# Fitting a helical minibinder to a MarR family regulator

A protein surface rich in alanine offers a binder little to grip. Its small side chains leave shallow nonpolar patches that must be covered closely, while nearby charged groups need partners or access to water. This was the problem posed by a site on a MarR family winged helix-turn-helix transcriptional regulator from Mycobacteriales.

Target sequence: MPMRDATPDYAIGPLLQRAHRHAADAFNSALTPLNIQGRHFGVLMTLQRLGPMNQTRLVEHLGADKSAMVRMIDDLEARGFVERCDDPADRRAVAVTLTESGTKAFDKAETIAKAAADDLLEGFDAAERAQFKRLLGRFVNVAPSDVAPLPGRGRQ

Starting binder, 89 residues: SEEEEEEEIEERKSRALRILVKVIRLLFKYHDTHNFDDEMEEMRRIYRRIDETDDPEELEEIEEELRREKKRVLRIVEEEEEEEERRRQ

In silico complex, binder last:
Amino acid sequence: MPMRDATPDYAIGPLLQRAHRHAADAFNSALTPLNIQGRHFGVLMTLQRLGPMNQTRLVEHLGADKSAMVRMIDDLEARGFVERCDDPADRRAVAVTLTESGTKAFDKAETIAKAAADDLLEGFDAAERAQFKRLLGRFVNVAPSDVAPLPGRGRQ
Amino acid sequence: SEEEEEEEIEERKSRALRILVKVIRLLFKYHDTHNFDDEMEEMRRIYRRIDETDDPEELEEIEEELRREKKRVLRIVEEEEEEEERRRQ
């Protein structure tokens, strides 16, 4: 009886989709007091950790489509969190950089994101959290044939 | 010392934020059954207080307020679930 309820290996895709939605809902809801969505937080985090970069590189790091990235950067620029400037090394590229206000917004969002992660993982002890992260990291790096490794995940 | 006081304030802010996040998750979890716009606006105000204060006593009061808000939200949900169950009979 319990064995019939076990998740078969071929159902891993639907399970991962549910896991993604569960995590996204947790972070998006938690960031509501800042009026920042998780995808905006992803952009701020990437710029904070890796420094200024053009939109093409941001798309590669975050996996968003190009038009969605333009809209996210427009929203962040309108709020004064980032600024666009011409890339001195490539006049065809627009470099995106954090403003002082954007850095402060990231610091506040990161503090909330830590609280959201603790809430999301409340059912896991420290050893289980470490194992969970280790297995997920291995999973995304073990299947590279159709999907490039995610930048920075193995190094964080 | 001044460093110890700053660390304590940050620890108190971290605790308050963990409670705040739990309340916000409840508001979103049950938004289909109740309009929690007023409660969400209260959470925004509480967040600003957490962010702007350096007073440990105010942070303790905020934690207590957040625990009360959590109980209030759960009661609203429970009352709606009980009323819905009675209607199905």

All structures and outcomes here are model predictions, not measurements, and real binding may differ.

The binder's first helix lay across the target's Ala26, Ala30 and Ala115 and formed salt bridges with its Asp119 and Glu122. The second helix met the target's Thr32, Pro33, Leu34, Lys108 and Ile112. Each mutant was made from, and compared with, the best design so far, called the template. Substitutions always refer to the binder.

## The area around the target's Asp119

Arg25→Leu left the ranking essentially unchanged. The arginine had rested against the target's Ala26 and formed a salt bridge with its Asp119. Leucine touched both without pairing charges, while the binder's Arg18 and Phe28 each lost a contact. The salt bridge thus appeared dispensable in this setting, but the substitution was not kept.

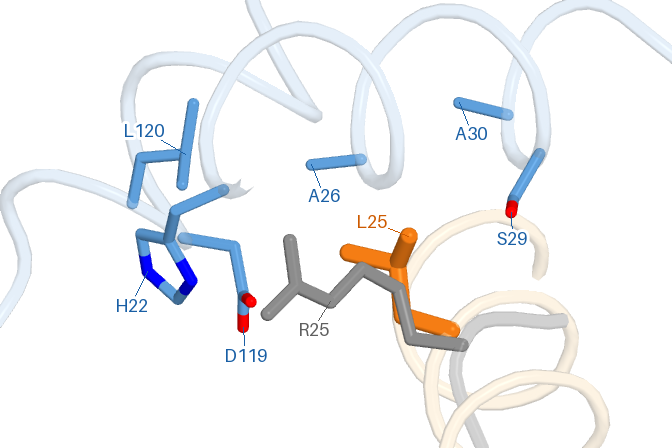
Arg25→Leu near the target's Ala26 and Asp119, with the old side chain gray, the new one orange and target residues blue. Only one of the repeated predictions is pictured each time, with dashes for its possible hydrogen bonds; the text follows the consensus of the predictions, so the two can differ.

Arg25→Met/Met40→Ala ranked worse. Methionine at position 25 reached the target's Ala26, Ala116 and Asp119, without the salt bridge. On the second helix, alanine gave up Met40's contacts with the target's Thr32 and Pro33, and the binder's Arg44 lost its hydrogen bond to the Thr32 backbone. Either substitution could have been responsible.

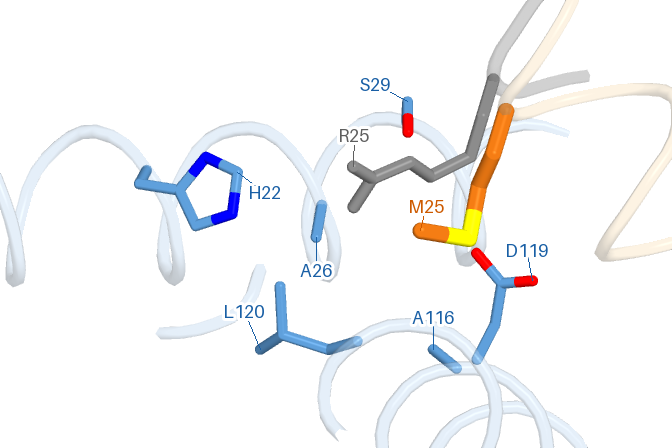
Arg25→Met beside the target's Ala26, Ala116 and Asp119.

## The first helix from Ile112 to Ala26 of the target

With Leu17→Ile, the modelled interface improved. Leucine had only grazed the target's Thr111, Ile112 and Ala115, whereas isoleucine settled against Thr111 and Ile112. The binder's Arg25 also drew closer to the target's Asp119. Isoleucine branches nearer the backbone than leucine, which probably placed its nonpolar bulk better on this patch. The mutant became the template.

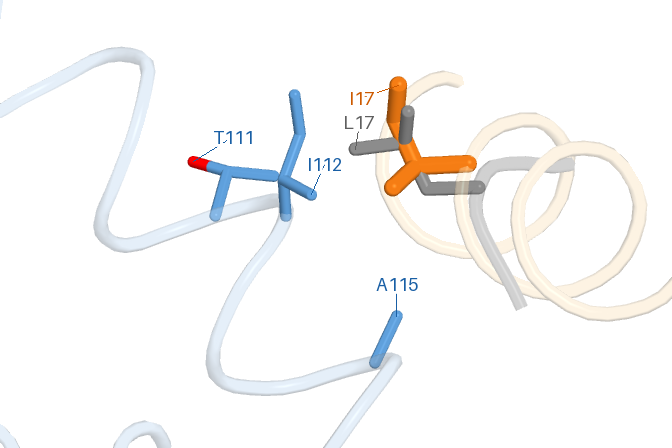
Leu17→Ile facing the target's Thr111, Ile112 and Ala115.

Computed binding fell sharply with Ile17→Met/Arg25→His. Methionine retained isoleucine's partners and added the target's Ala115. Histidine, shorter than arginine and mostly uncharged, lost the salt bridge and merely brushed the target's Ser29 and Asp119. The contacts pointed toward position 25, although a cost from the more flexible methionine could not be excluded.

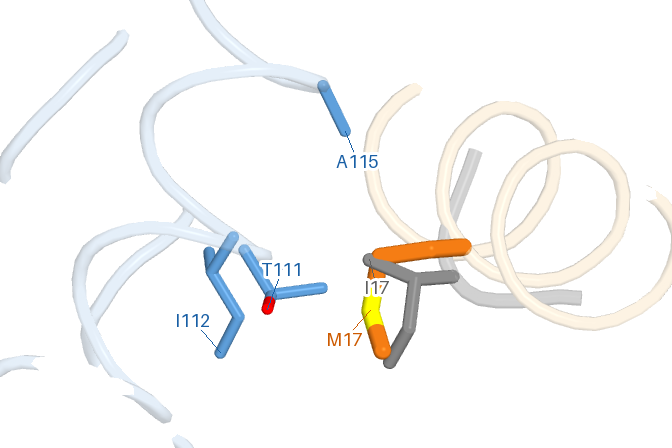
Ile17→Met against the target's Thr111, Ile112 and Ala115.

Ile17→Val/Arg25→Phe also ranked far worse. Valine still met the target's Thr111 and Ile112. Phenylalanine kept the target's Ala26 but lost Asp119 entirely, and the binder's Phe28 picked up the target's Asp25. Since leucine had been tolerated at position 25, a poorly fitting ring or the smaller valine seemed a likelier cause than lost charge alone.

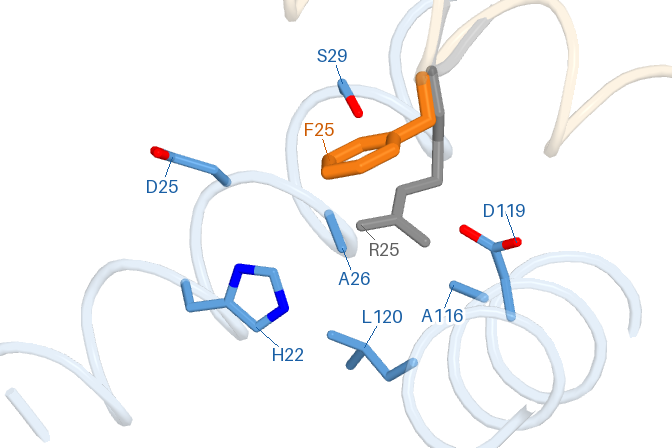
Arg25→Phe among the target's Asp25, Ala26 and Asp119.

## The ridge at the target's Thr32 and Pro33

Ile24→Leu/Arg44→His raised computed binding. Leucine, on the first helix, kept the target's Pro33 and exchanged Ser29 for the nonpolar Ala30. On the second helix, Arg44 had hydrogen-bonded to the target's Asn35 and Thr32 backbone; histidine bonded to Thr32 and lay against both Thr32 and Pro33. Elsewhere, the binder's Phe28 gained a contact while Arg25 and Met40 each lost one. Closer coverage of the ridge plausibly explained the gain, though neither substitution could be credited alone. Both entered the template.

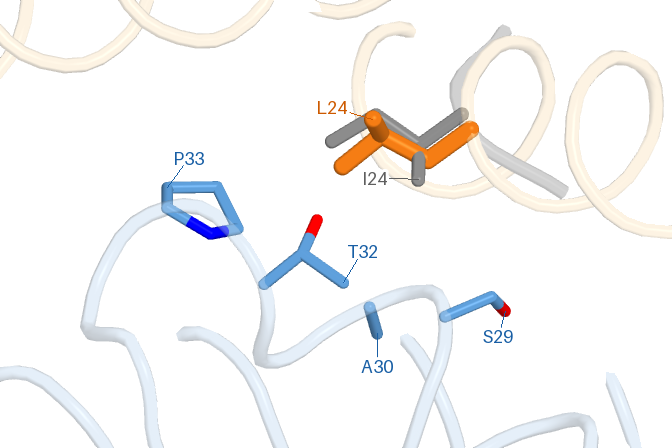
Ile24→Leu near the target's Ser29, Ala30 and Pro33.

The modelled interface deteriorated markedly with Leu24→Val. Valine lost the target's Ala30 and Pro33 and reached only Ser29, a loss not offset by closer contact between the binder's Arg25 and the target's Asp119. Both leucine and isoleucine had reached the proline, so valine was probably too short.

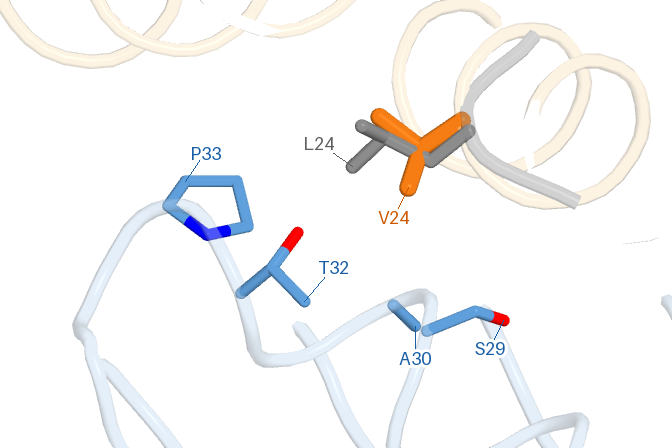
Leu24→Val beside the target's Ser29, Ala30 and Pro33.

Arg12→Leu/Met40→Ile ranked better. Position 12, on the first helix, made no lasting contact with the target before or after, and isoleucine lost Met40's faint touch on the target's Thr32. The binder's Phe28 shifted from the target's Asp25 to Thr32. These contacts did not clearly explain the gain, which may have arisen within the binder itself. The pair was carried forward.

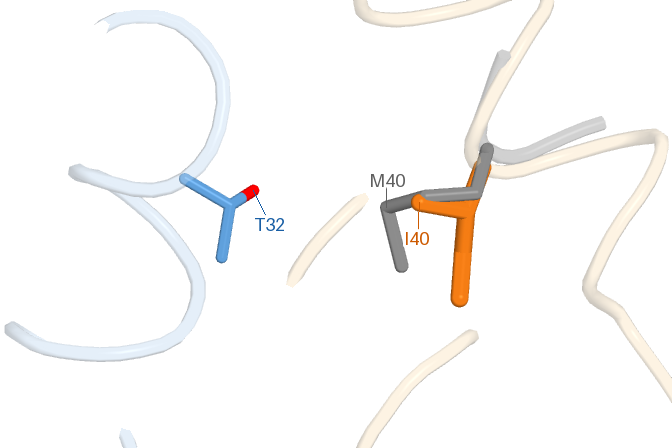
Met40→Ile near the target's Thr32.

Phe28→Val lowered computed binding. The aromatic ring had spanned the target's Ser29 and Thr32, whereas valine covered only Ser29. The binder's Arg25 also lost a contact it made in this template with the target's Leu120. A broad side chain seemed necessary to bridge this stretch of target helix.

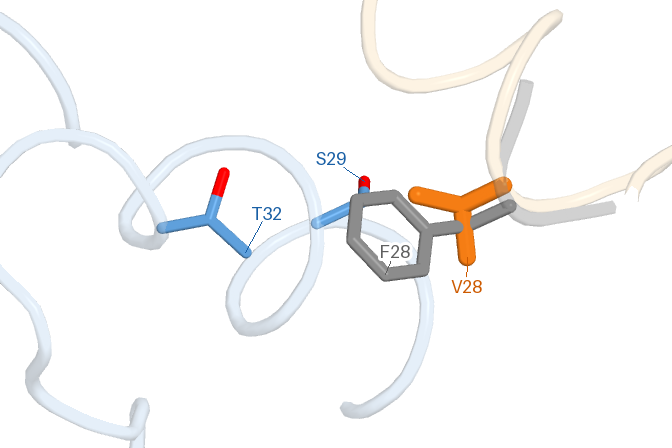
Phe28→Val against the target's Ser29 and Thr32.

## The alanine patch and its flanks

Val21→Ile/Arg25→Tyr ranked worse. Isoleucine occupied the same patch as valine, formed by the target's Ala30, Ala115 and Ala116. Tyrosine met the target's Asp25 and Ala26 but gave up arginine's hydrogen bond to His22, contact with Leu120 and salt bridge with Asp119. The binder's Lys22 lost its bridge to the target's Glu122, while Arg18 gained one to Asp118. Disruption of this polar network was a plausible cause, as was crowding by isoleucine.

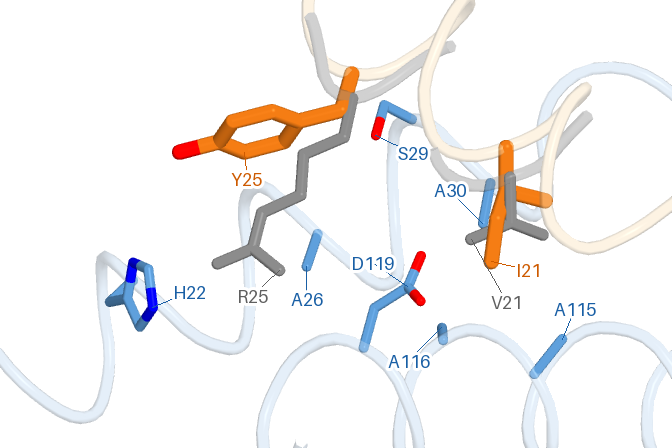
Val21→Ile/Arg25→Tyr near the target's Ala26, Ala30, Ala115 and Asp119.

With Arg25→His/Tyr47→Ala, the modelled interface deteriorated severely. Histidine retained only the target's Ala26. On the second helix, Tyr47 had covered the target's Pro33, Leu34 and Ile112, but alanine reached only Pro33, and the binder's Asp51 fitted less closely against the target's Lys108. Both helices lost contacts, so the cost could not be apportioned.

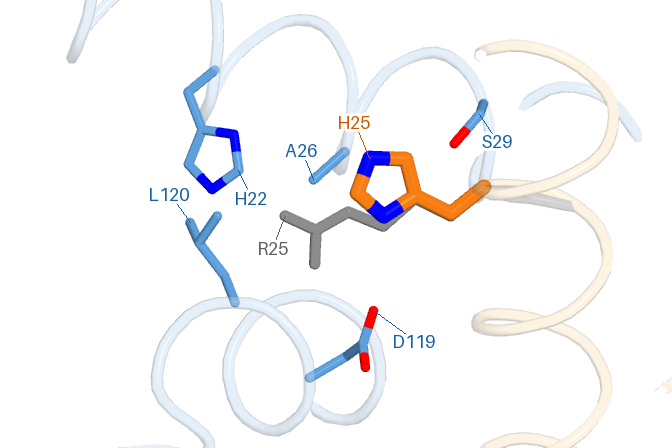
Arg25→His near the target's His22, Ala26, Asp119 and Leu120.

Leu24→Ser/His44→Gln sent computed binding steeply down. Serine scarcely reached the target's Pro33, which leucine had covered. Glutamine kept Pro33 and hydrogen-bonded to the Thr32 backbone, but no longer lay against that residue. The binder's Ile17 and Leu20 gained contacts, while Arg25 lost the target's His22 and Leu120. The result agreed with a need for nonpolar bulk at position 24, although glutamine may have contributed.

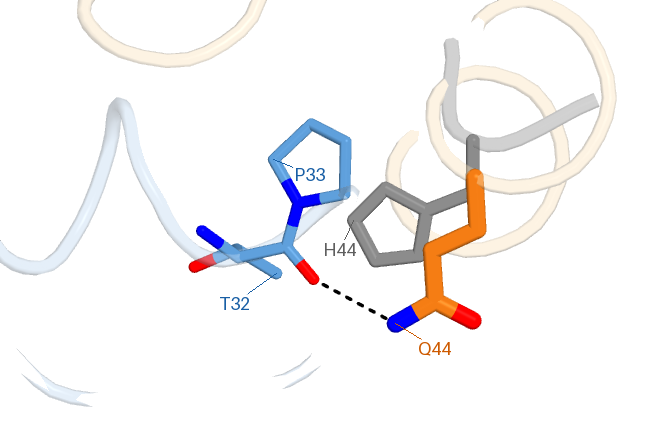
His44→Gln at the target's Thr32 and Pro33.

## The edges of the first helix's footprint

Arg18→Lys/Thr53→Ser ranked about level with the template. Arginine had leaned on the target's Ala115, while lysine only skimmed Ala115 and Asp118. Position 53, in a loop, stayed clear of the target with either side chain. Both substitutions were conservative, and neither was retained.

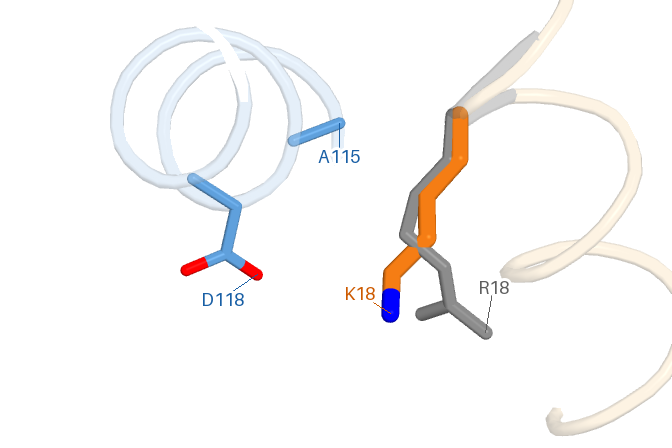
Arg18→Lys beside the target's Ala115 and Asp118.

Leu20→Tyr ranked far worse. Leucine had been at the fringe of the target's Pro33. Tyrosine pressed against it and hydrogen-bonded to the target's Ala30 backbone, and the binder's Arg25 moved closer to Asp119. However, the binder's Leu24 lost Pro33. The large ring apparently displaced a more useful neighbor, showing how added contacts can accompany a poorer fit.

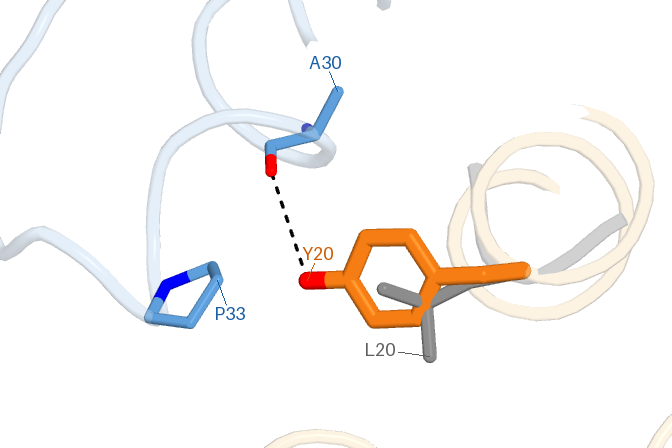
Leu20→Tyr at the target's Ala30 and Pro33.

Glu10→Lys/Arg18→Lys made no appreciable difference to computed binding. Position 10 had no persistent partner on the target, which probably explained why reversing its charge was tolerated. Lys18 again traded arginine's contact with the target's Ala115 for light touches on Ala115 and Asp118. The template stood.

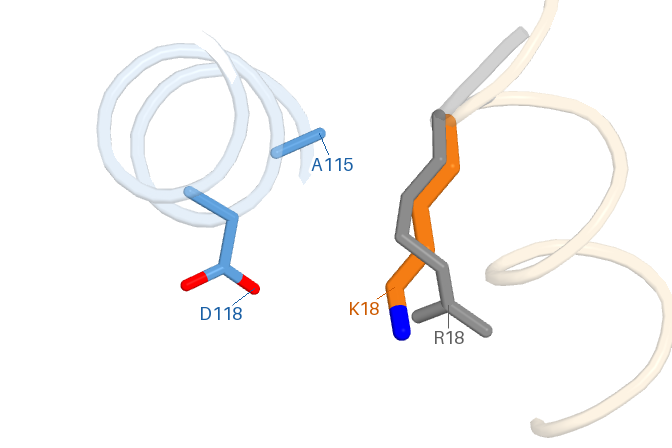
Arg18→Lys, from the mutant also carrying Glu10→Lys, near the target's Ala115 and Asp118.

Ile17→Lys caused a large drop in computed binding. Isoleucine had rested on the target's Ile112, but the mutant could not be placed reliably on the target, so its contacts were unknown. A charged side chain was presumably ill suited to this nonpolar patch.

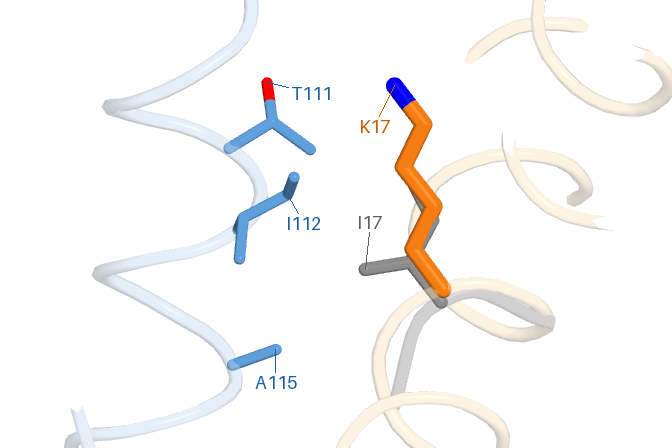
Ile17→Lys, overlaid on the template's pose, near the target's Thr111, Ile112 and Ala115.

Arg18→Lys on its own left the ranking much as it was. Contact with the target's Ala115 loosened as before, with a glancing approach to Asp118. Either long, basic side chain evidently served at this position, and arginine remained.

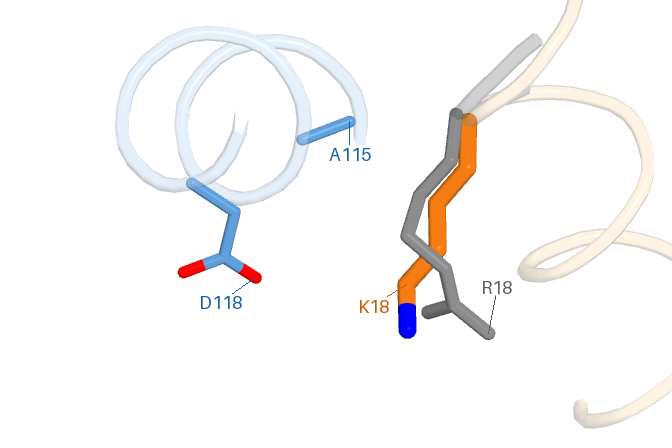
The single substitution Arg18→Lys next to the target's Ala115 and Asp118.

## What the target asks of a binder

The best design carried Arg12→Leu/Leu17→Ile/Ile24→Leu/Met40→Ile/Arg44→His. It ranked far better than the starting binder, and its interface was predicted with confidence.

Final binder: SEEEEEEEIEELKSRAIRILVKVLRLLFKYHDTHNFDDEIEEMHRIYRRIDETDDPEELEEIEEELRREKKRVLRIVEEEEEEEERRRQ

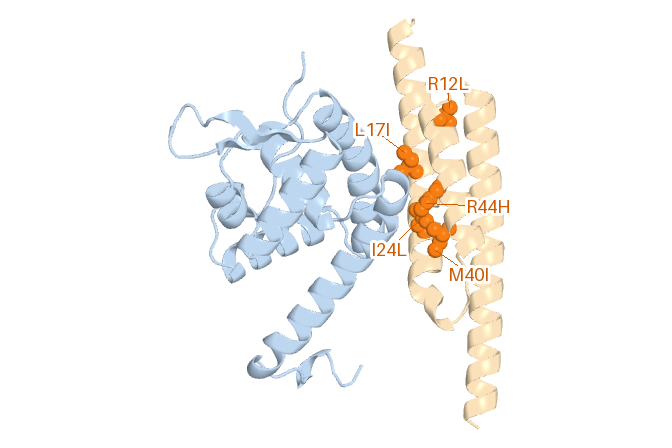
The final complex, with the target pale blue, the binder pale orange and side chains differing from the start as orange spheres.

The predictions favored closely fitted nonpolar side chains along the binder's first helix: isoleucine at 17 against the target's Ile112, valine at 21 on its alanine patch, leucine at 24 against Pro33, and phenylalanine at 28 across Ser29 and Thr32. On the second helix, the best design used His44 to cover and hydrogen-bond to Thr32, and Tyr47 to span Pro33, Leu34 and Ile112. The preferences at binder positions 21, 44 and 47 rested only on double mutants.

Complementary charges bordered this core. The binder's Lys22 and Arg25 paired with the target's Asp119, Lys22 also with Glu122, and Asp51 with Lys108, although leucine could replace Arg25 in the starting design. Position 18 accepted arginine or lysine.

The predictions argued against lysine at binder position 17, tyrosine at 20, and smaller side chains at 24 or 28. Every mutant with a ring at 25 also ranked worse, though always alongside a second substitution. Overall, they favored side chains large enough to cover this shallow surface without displacing their neighbors.